User: The target is the bacterial RNA-binding protein Hfq, and the binder is an antibody Fv with a heavy chain (HC) and a light chain (LC), each numbered sequentially from its first residue.
Target sequence: MNNKGHLLQDPFLNALRKEHVPVSIYLVNGIKLQGNIYSFDQYVVLLKNTVTQMVYKHAISTIVPSRPMTLNLQNPDMERDEV
Starting design, the first baseline: VH: QVQLVQSGAEVKKPGSSVKVSCKASGGTLRGSLIGWVRQAPGQGLEWVGSVLVIIDVTNYARKFQGRVTITADKSSNIAYMELTSLRFEDTAVYYCARPDQGPEESEDVFYLGGMDVWGQGTTVTVSS VL: QSALTQPPSASGSPGQSVTISCTGTYNDAEFIDFMSWYQQHAGKVPKLMIFEASKRPSGVPDRFSGSKSGNTASLTVSGLQAEDEADYYCSSFFFLSRKTVFGGGTKLTVL

Predicted complex (target, then binder):
């Protein structure tokens, strides 16, 4: 069971997708991709730029937003707090 | 420059099975979504199913569910489509196809655009 | 058949423009945003002409253009040439289900 980073990825990705925040995605092989998170599921991220790419989550090292993002993982979901 | 080369034509009897192969050369299948599309004589293109090779996730058109199996052998760089319980209406040219790889030569990323690399097609004829 | 609807035929004279429509019954952005168009000459394999509704692969002439409005994608062939006579198929990809659908095809005749 891998629970180390798993709990953080989906809320983070969802926030980036909903807020249309441009990102850089760094792959474990050193490749850098840029675009917006269009969609994602358990296995893949759909990264939209001038063209759209399917990026395997397992290959992602780091996702860097173009502007600061705040996630509060010890409190209720931030989406609920913005009611 | 990836090319897809398919196995040769097949003549089959109703009720039998056919397994069509699709070999990639000049590149790898590992990072690919491999689709299978068929075209009956005088008819349009019809999606059969696909496999997302590296994670082995398959999806089939409802019409073929239960009769089709799509697989890929990453080590040999060959994808397969097997269709069972053949009927006369399964007579068609069967194509394998994939999207182009992204701007990097990486198994972990590909363009999600359309199928721009096509095999030459495999004619399957079902007759008694 | 509730997938993608194309007219069965279209025609035009050399030098004119012809537009082929593709209308879906789906109501989400995926189907229209990931619309593709394929050209197929008789006896040949399909060739990708447009992807993501309006983008051209390398090597496709710019007289082929794609557009979208609502639930309808359109392929426009301007400066029509004899070699454009072929069957044209729209197709859509659904990311979450990984499924693909094709339209019924449009036979384009150059008069």
């Amino acid at each position: 069971m891998n629970n180390k980073g798993h709990l953080l990825q989906d809320p983070f990705l969802n926030a980036l997708r909903k807020e249309h925040v441009p990102v850089s995605i760094y792959l474990v092989n050193g490749i850098k991709l840029q675009g917006n998170i269009y969609s994602f599921d358990q296995y893949v991220v759909l990264l939209k730029n001038t063209v759209t790419q399917m990026v395997y989550k397992h290959a992602i090292s780091t996702i860097v937003p173009s502007r600061p993002m705040t996630l509060n993982l010890q409190n209720p979901d931030m989406e609920r707090d913005e009611v | 420059q990836v090319q897809l080369v398919q196995s040769g034509a097949e003549v089959k009897k109703p009720g039998s099975s056919v397994k069509v192969s699709c070999k990639a050369s000049g590149g790898t299948l590992r990072g690919s979504l491999i689709g299978w599309v068929r075209q009956a004589p005088g008819q349009g293109l019809e999606w059969v199913g696909s496999v997302l090779v590296i994670i082995d996730v398959t999806n089939y058109a409802r019409k073929f569910q239960g009769r089709v199996t799509i697989t890929a052998d990453k080590s040999s760089n060959i994808a397969y489509m097997e269709l069972t319980s053949l009927r006369f209406e399964d007579t068609a040219v069967y194509y394998c196809a994939r999207p182009d790889q992204g701007p990097e030569e990486s198994e972990d990323v590909f363009y999600l655009g359309g199928m721009d690399v096509w095999g030459q097609g495999t004619t399957v004829t079902v007759s008694s | 058949q509730s997938a993608l609807t194309q007219p069965p035929s279209a025609s035009g004279s050399p030098g004119q423009s012809v537009t082929i429509s593709c209308t879906g019954t789906y109501n989400d952005a995926e189907f229209i945003d990931f619309m593709s168009w394929y050209q197929q000459h008789a006896g040949k394999v399909p060739k990708l002409m447009i992807f993501e509704a309006s983008k051209r692969p390398s090597g496709v002439p710019d007289r082929f253009s794609g557009s979208k409005s609502g639930n309808t994608a359109s392929l426009t062939v301007s400066g029509l040439q004899a070699e454009d006579e072929a069957d044209y198929y729209c197709s859509s990809f659904f990311f979450l289900s990984r499924k693909t659908v094709f339209g019924g095809g449009t036979k384009l005749t150059v008069l």
All structures and binding effects discussed here are computed, not measured, so treat each one as a prediction. The first design combines HC Ser32Ile, HC Glu104Leu and LC Glu52Ser. What is the binding consequence?

Model: Decline, according to the prediction, so the baseline stays. LC Glu52, in CDR-L2, forms a salt bridge with target Lys48 and hydrogen-bonds to both the backbone and side chain of target Thr52. Ser52 keeps only light contact with target Val51 and Thr52. Nearby, LC Lys55 also loses its hydrogen bond to the backbone of target Thr50. The two HC positions touch the target lightly before and after. A likely reason is the lost negative charge opposite Lys48, though the three replacements aren't separated.

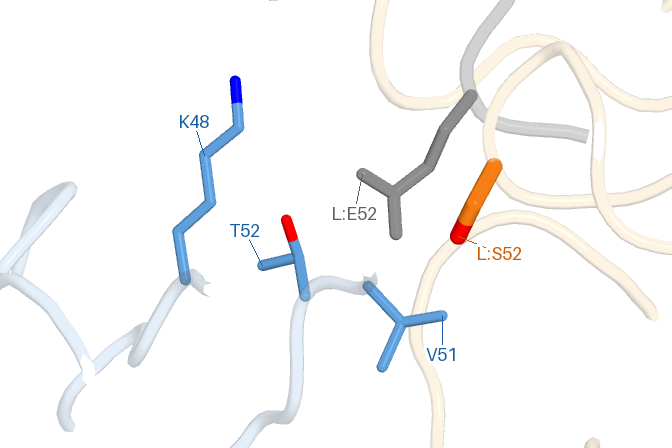
LC Glu52Ser beside target Lys48, Val51 and Thr52, with the old side chain in gray, the new one in orange and the target in blue. Dashes in these pictures mark polar contacts in a single prediction; a bond that most other predictions lack is treated as absent in the text.

User: Next, HC Asp108Ile with LC Phe51Val. Would this design outcompete the baseline for the target?

Model: Plausibly not; the two are predicted to be about evenly matched, and the baseline is kept. HC Asp108, in CDR-H3, pairs backbone to backbone with target Tyr56 and rests against target Ala59. Ile108 gives up both and packs on target Leu27 instead. LC Phe51, a framework residue, packs on target Val51, while Val51 of the LC finds no steady partner. HC Ile55 also loses its contact with Tyr56. More contacts go than come, so the contacts don't explain the tie.

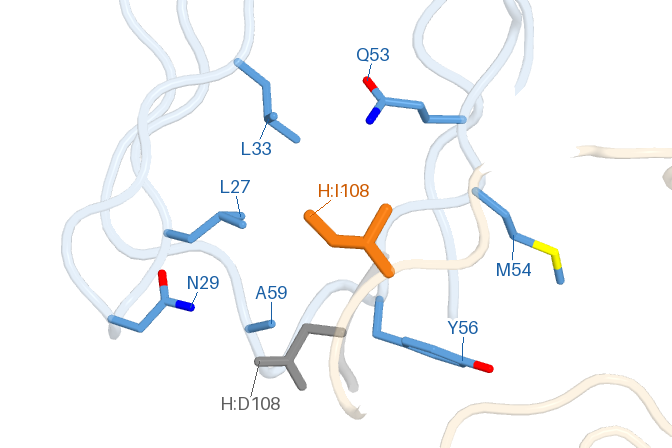
HC Asp108Ile, with target Leu27, Tyr56 and Ala59 among the residues drawn.

User: Now two light-chain aromatics change: Phe34Asn and Phe95Leu. Does binding survive intact?

Model: No, it is predicted to weaken, and the baseline stands. LC Phe34, in CDR-L1, packs on target Tyr38, Leu46 and Thr52; Asn34 only grazes Tyr38. LC Phe95, in CDR-L3, lies against target Ser39, Phe40, Val44, Leu46 and Met54. Leu95 keeps Ser39, Phe40 and Leu46 but loses Val44 and Met54. Both replacements give up hydrophobic contact, which probably contributes, but the design can't say which matters more.

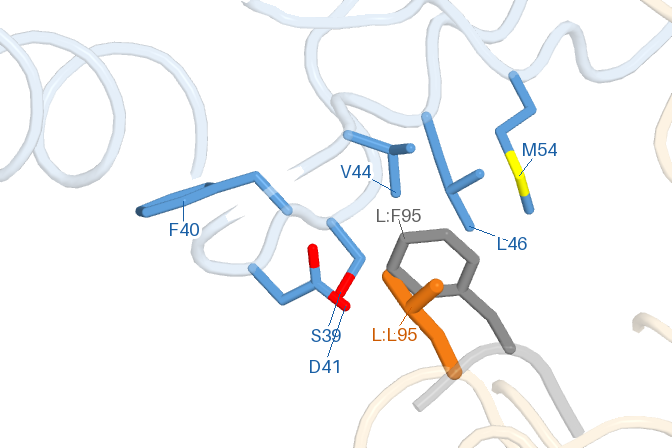
LC Phe95Leu near target Phe40, Val44, Leu46 and Met54.

User: Take HC Gly31Ile together with LC Phe95Ser. Is that an upgrade or a downgrade for binding?

Model: A downgrade, and a large one by prediction; the baseline is unchanged. HC Gly31, in CDR-H1, makes only slight contact with target Tyr56. LC Phe95 fills the hydrophobic patch just described. The modelling doesn't settle on a placement for this variant, so its new contacts can't be read. Small, polar serine is a poor substitute for phenylalanine on such a patch, which may be much of the problem, but Gly31Ile could contribute too.

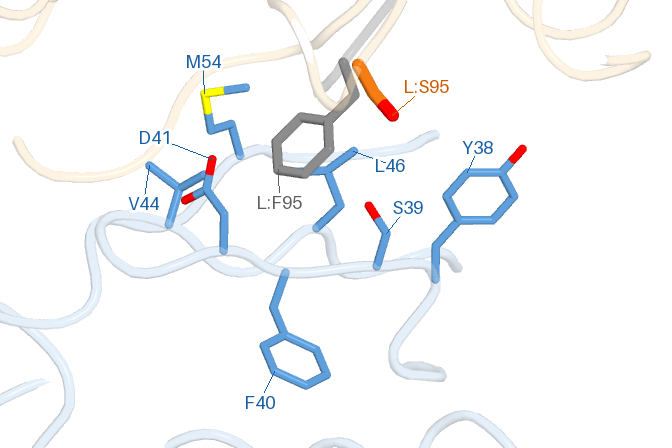
LC Phe95Ser, with target Phe40, Val44, Leu46 and Met54 among the residues drawn.

User: What about three CDR-L3 replacements at once: LC Phe95Met, Leu96Val and Arg98His? Do they push affinity up or down?

Model: Down, the prediction says, so the baseline carries on. Met95 covers much of the same patch, gaining target Asp41 but losing Met54. LC Leu96 touches target Ser39, Phe40 and Asp41 lightly, and Val96 has no steady contact. LC Arg98 forms a salt bridge with target Asp41; His98 keeps a hydrogen bond and some packing there. Histidine is often uncharged, so it may be a weaker partner for Asp41. Elsewhere, HC Leu52 loses target Met54. The shares of blame remain unknown.

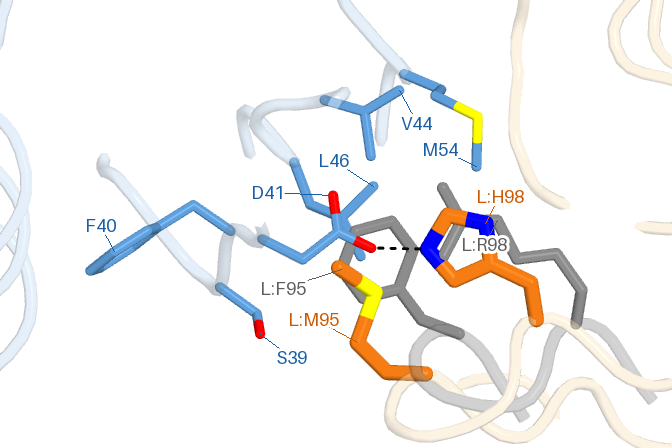
LC Phe95Met and LC Arg98His, with target Asp41, Val44 and Met54 among the residues drawn.

User: Sort HC Leu112His, LC Phe93Val and LC Leu96Ala, made together, into a bin: stronger binder, weaker binder or no change.

Model: Weaker binder, by a wide predicted margin; the baseline holds. HC Leu112, in CDR-H3, packs on target Leu46 and Thr52 and pairs with Thr52 backbone to backbone. LC Phe93, in CDR-L3, packs on target Met54, and LC Leu96 adds light contact. No trustworthy placement emerges for the variant, so what replaces these contacts is unknown. All three replacements reduce hydrophobic bulk or add polarity, a plausible but unseparated cause.

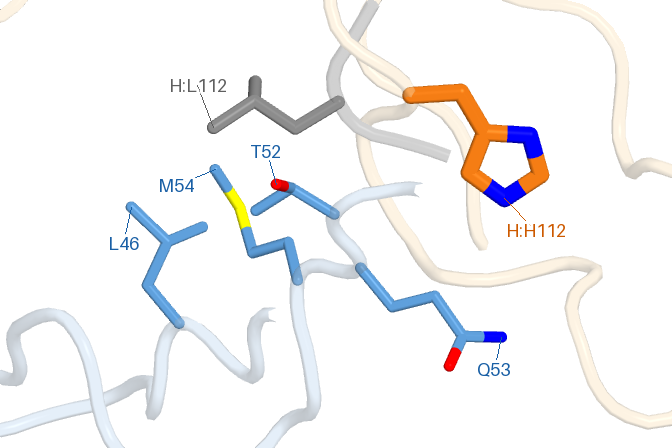
HC Leu112His laid onto the earlier design's pose, near target Leu46, Thr52 and Met54.

User: HC Ser106Ala plus LC Phe34Tyr: a verdict on the consequence?

Model: Decline, as predicted, and the baseline remains. Tyr34 still packs on target Tyr38 and Thr52 but loses Leu46. HC residue 106, in CDR-H3, has only faint contacts, shifting from target Asn29 and Ile31 to Leu27 and Ile31. HC Asp108 gains packing on Tyr56, while HC Leu52 loses Met54. The hydroxyl that tyrosine adds may sit poorly near greasy Leu46, although Ser106Ala came along as well.

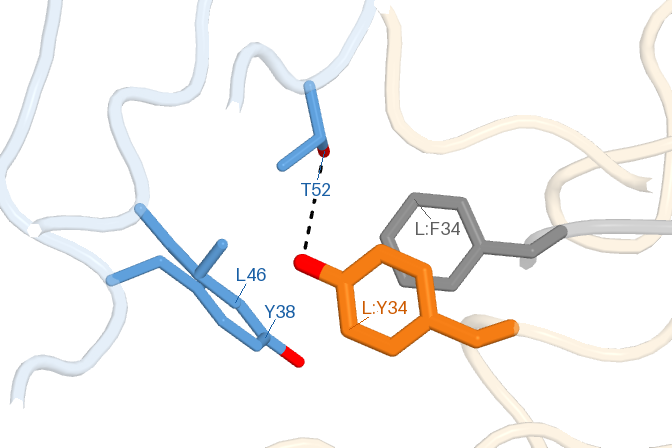
LC Phe34Tyr beside target Tyr38, Leu46 and Thr52.

User: Consider HC Phe110Lys, LC Phe51Arg and LC Phe95Gly. Would this design outcompete the baseline?

Model: No, plausibly it would lose heavily, and the baseline stays put. HC Phe110, in CDR-H3, packs on target Met54 and Tyr56 and pairs with Met54 through the backbone. LC Phe51 rests on target Val51, and LC Phe95 covers its hydrophobic patch. The model offers no dependable pose for the variant. Two aromatics become positively charged and a third loses its side chain altogether, so a loss of hydrophobic contact is the likely cause, shared in unknown proportions.

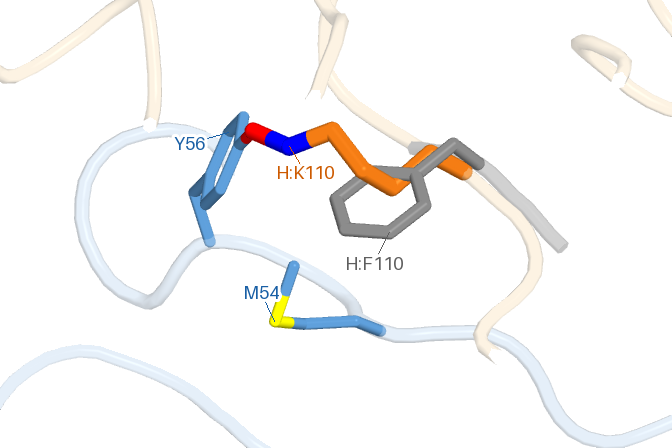
HC Phe110Lys beside target Met54 and Tyr56.

User: Does binding survive HC Asp108Gly and HC Tyr111Thr intact?

Model: Yes, and it is predicted to improve, so this design becomes the new baseline. Both positions are in CDR-H3. Gly108 keeps the backbone pairing with target Tyr56 and drops the contact with Ala59. Thr111 still packs on target Val51 but gives up Gln53. HC Val109, between them, gains packing on target Leu27. Removing a charge from beside nonpolar Ala59 may help, but the contacts alone don't settle it, nor do they divide the credit.

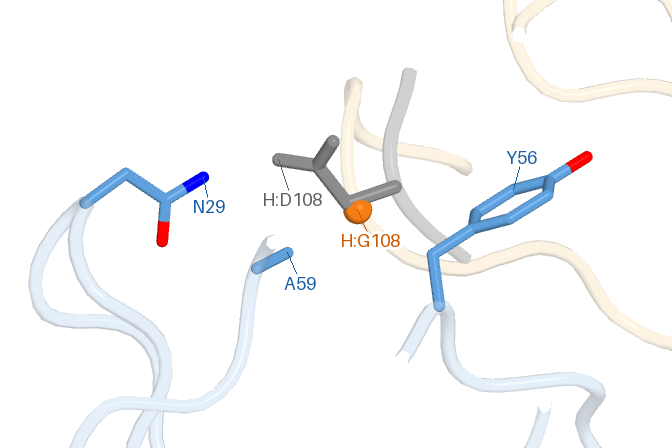
HC Asp108Gly beside target Asn29, Tyr56 and Ala59.

User: On that new baseline, HC Val53Thr and HC Asp56Gly change CDR-H2. Upgrade or downgrade?

Model: Neither; the prediction is a sideways move, and the baseline is not replaced. Neither original residue has a steady contact. The backbone of Thr53 now hydrogen-bonds to target Tyr56, as does that of HC Ser32, while Gly56 still touches nothing steadily. HC Ile55 gains target His58 and HC Leu112 gains Thr52. Against that, HC Leu52 and Leu112 lose Met54, and HC Ile54 loses Tyr56. Gains and losses may roughly cancel.

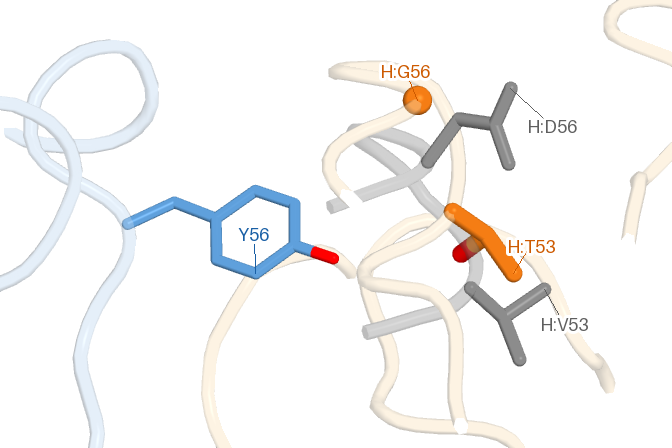
HC Val53Thr and HC Asp56Gly near target Tyr56.

User: I'd welcome your opinion on HC Leu112Gln, LC Ala29Val and LC Phe34Tyr. Does affinity go up or down?

Model: Down, and far down by prediction; the baseline is retained. In this baseline HC Leu112 packs on target Met54 and keeps its backbone pairing with Thr52. LC Phe34 packs on Tyr38, Leu46 and Thr52, and LC Ala29, in CDR-L1, has no steady contact. The variant's pose is too uncertain to read. Polar glutamine in place of leucine is a reasonable suspect, but the other two replacements can't be cleared.

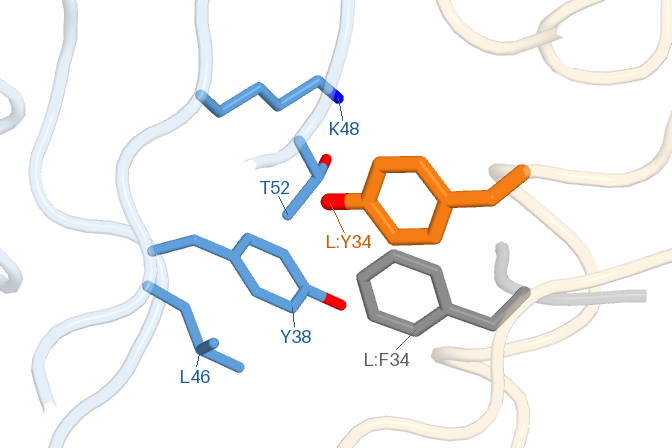
LC Phe34Tyr, with target Tyr38, Leu46 and Thr52 among the residues drawn.

User: Which bin suits LC Phe34Met, Lys55Gln and Arg98Tyr: stronger, weaker or no change?

Model: No change, as far as the prediction can tell, so the baseline continues. Met34 holds on to target Thr52 but not Tyr38 or Leu46. Gln55, in CDR-L2, keeps the hydrogen bond to the backbone of Thr50 and removes a positive charge sitting close to target Lys48. Tyr98 trades the salt bridge with Asp41 for a hydrogen bond, and LC Phe95 gains contact with Asp41. Relief of the like charges may offset the losses.

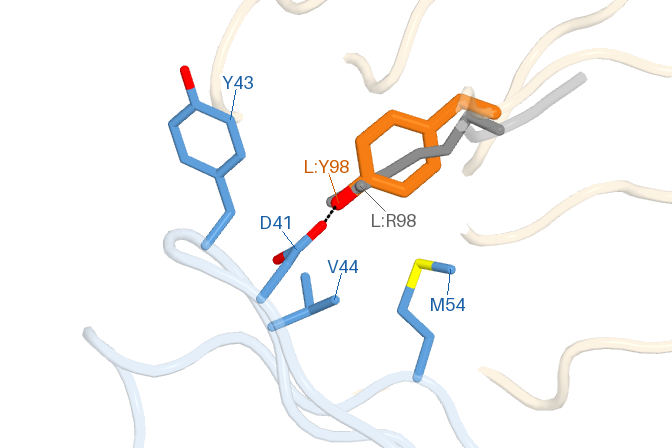
LC Arg98Tyr, with target Asp41, Tyr43 and Met54 among the residues drawn.

User: Now HC Val57Pro, HC Gly108Asp and HC Thr111Gln. One word?

Model: Decline, in the prediction, leaving the baseline in place. HC Val57, in CDR-H2, packs on target Tyr43, and Pro57 loses that here. Asp108 keeps the backbone pairing with Tyr56, regains Ala59 and adds a hydrogen bond to His58. Gln111 still packs on Val51. However, HC Leu52 loses Met54 and HC Val109 loses Leu27. The extra contacts at 108 evidently don't compensate, perhaps because the hydrophobic losses weigh more.

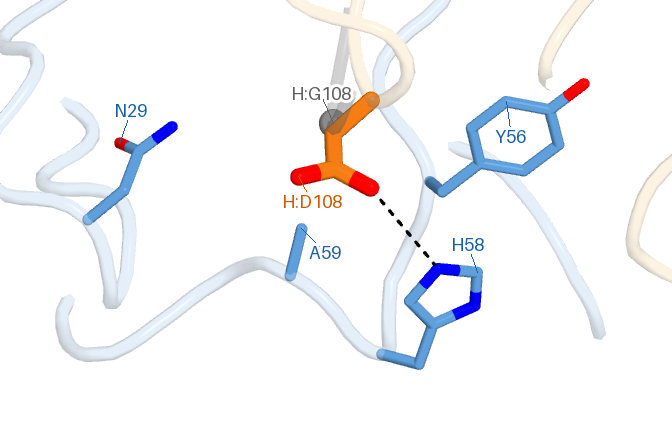
HC Gly108Asp, with target Tyr56, His58 and Ala59 among the residues drawn.

User: Would HC Val53Thr, Ile54Leu and Val57Pro, all in CDR-H2, outcompete the baseline?

Model: Yes, plausibly it would; it is predicted to bind better and becomes the new baseline. The backbones of Thr53 and HC Ser32 both hydrogen-bond to target Tyr56. Leu54 touches Tyr56 and His58 only lightly, where Ile54 packed on Tyr56. This time Pro57 keeps its packing on Tyr43. HC Glu104 gains Ile31 and HC Leu112 gains Thr52, while HC Phe110 loses Tyr56, Leu112 loses Met54 and LC Phe34 loses Leu46. The added hydrogen bonds may help, but they also appeared with Val53Thr in the evenly matched design, so they can't be the whole story.

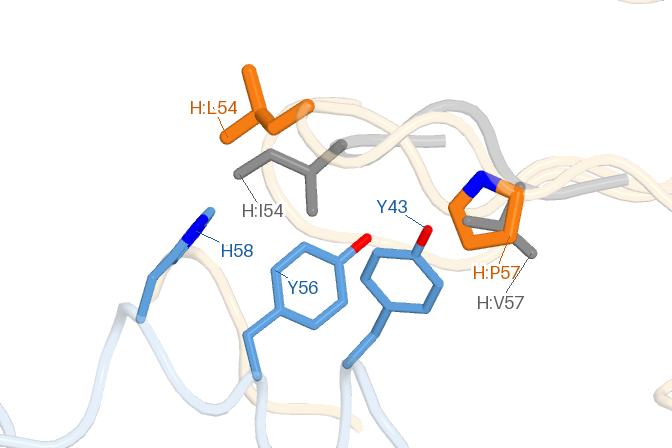
HC Ile54Leu and HC Val57Pro near target Tyr43, Tyr56 and His58.

User: From there, does binding survive HC Leu52Thr, HC Gly108Pro and LC Asp33His?

Model: No, it is predicted to weaken, and the baseline stays. Thr52, in CDR-H2, only brushes target Tyr56, where Leu52 packed on it. Pro108 keeps the backbone pairing and adds packing on Tyr56 and Ala59. His33, in CDR-L1, loses a light contact with Tyr38. The backbone hydrogen bonds from HC Ser32 and Thr53 to Tyr56 vanish, as does HC Val109's packing on Leu27. Other HC residues gain contacts with Tyr43, Met54 and Tyr56, yet these don't seem to make up for the losses.

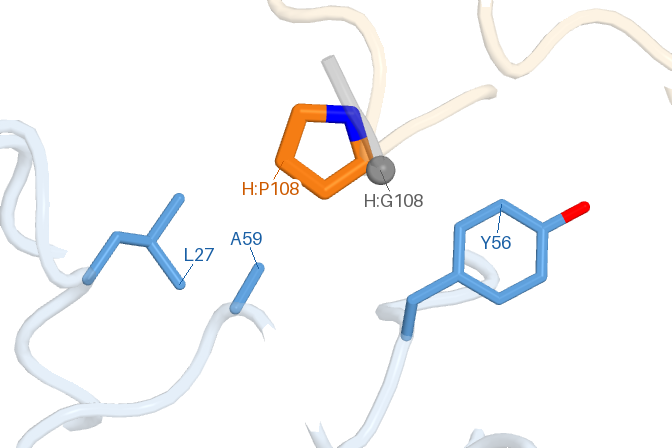
HC Gly108Pro beside target Leu27, Tyr56 and Ala59.

User: Which design is best overall, and what does this target want from a binder?

Model: The best is the baseline just defended, which carries HC Val53Thr, Ile54Leu, Val57Pro, Asp108Gly and Tyr111Thr. It is predicted to bind far better than the starting design.
Best design: VH: QVQLVQSGAEVKKPGSSVKVSCKASGGTLRGSLIGWVRQAPGQGLEWVGSVLTLIDPTNYARKFQGRVTITADKSSNIAYMELTSLRFEDTAVYYCARPDQGPEESEGVFTLGGMDVWGQGTTVTVSS VL: QSALTQPPSASGSPGQSVTISCTGTYNDAEFIDFMSWYQQHAGKVPKLMIFEASKRPSGVPDRFSGSKSGNTASLTVSGLQAEDEADYYCSSFFFLSRKTVFGGGTKLTVL

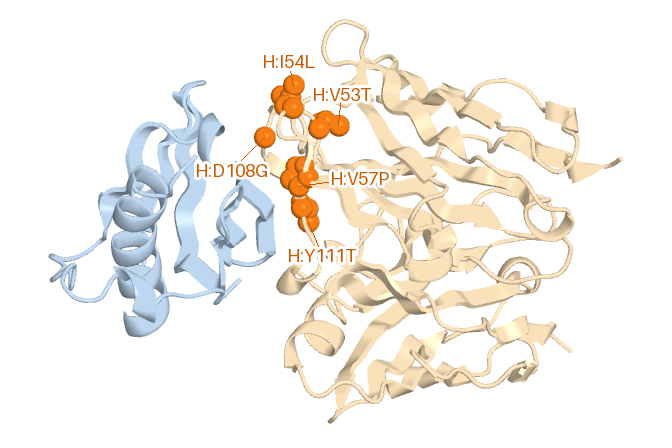
The whole complex, with the target in pale blue, the binder in pale orange and the side chains that differ from the start as orange spheres.

The predictions favor a hydrophobic core. LC Phe95 should stay a large aromatic against target Phe40, Val44, Leu46 and Met54: designs with leucine or methionine there weaken, and those with serine or glycine collapse, though always alongside other replacements. HC Leu112 should stay greasy, since designs with histidine or glutamine both fare far worse. HC Phe110 and LC Phe93 look similar, on thinner evidence. At LC 34, phenylalanine is the safe choice; methionine appears in an even match, asparagine and tyrosine in weaker designs.

Around that core, polar partners should match the target. LC Glu52 suits Thr52 and nearby Lys48, and LC 98 should be able to bond with Asp41. Arginine does so with a salt bridge, and tyrosine may be tolerated.

On the heavy chain, glycine at 108 is favored: going back to aspartate or on to proline accompanies a decline, while isoleucine in the starting design came out even. Threonine 53, leucine 54 and proline 57 are favored as a set, not individually, beside target Tyr43 and Tyr56. Above all, avoid placing polar or charged side chains in the hydrophobic core, and don't judge a replacement by its number of contacts alone.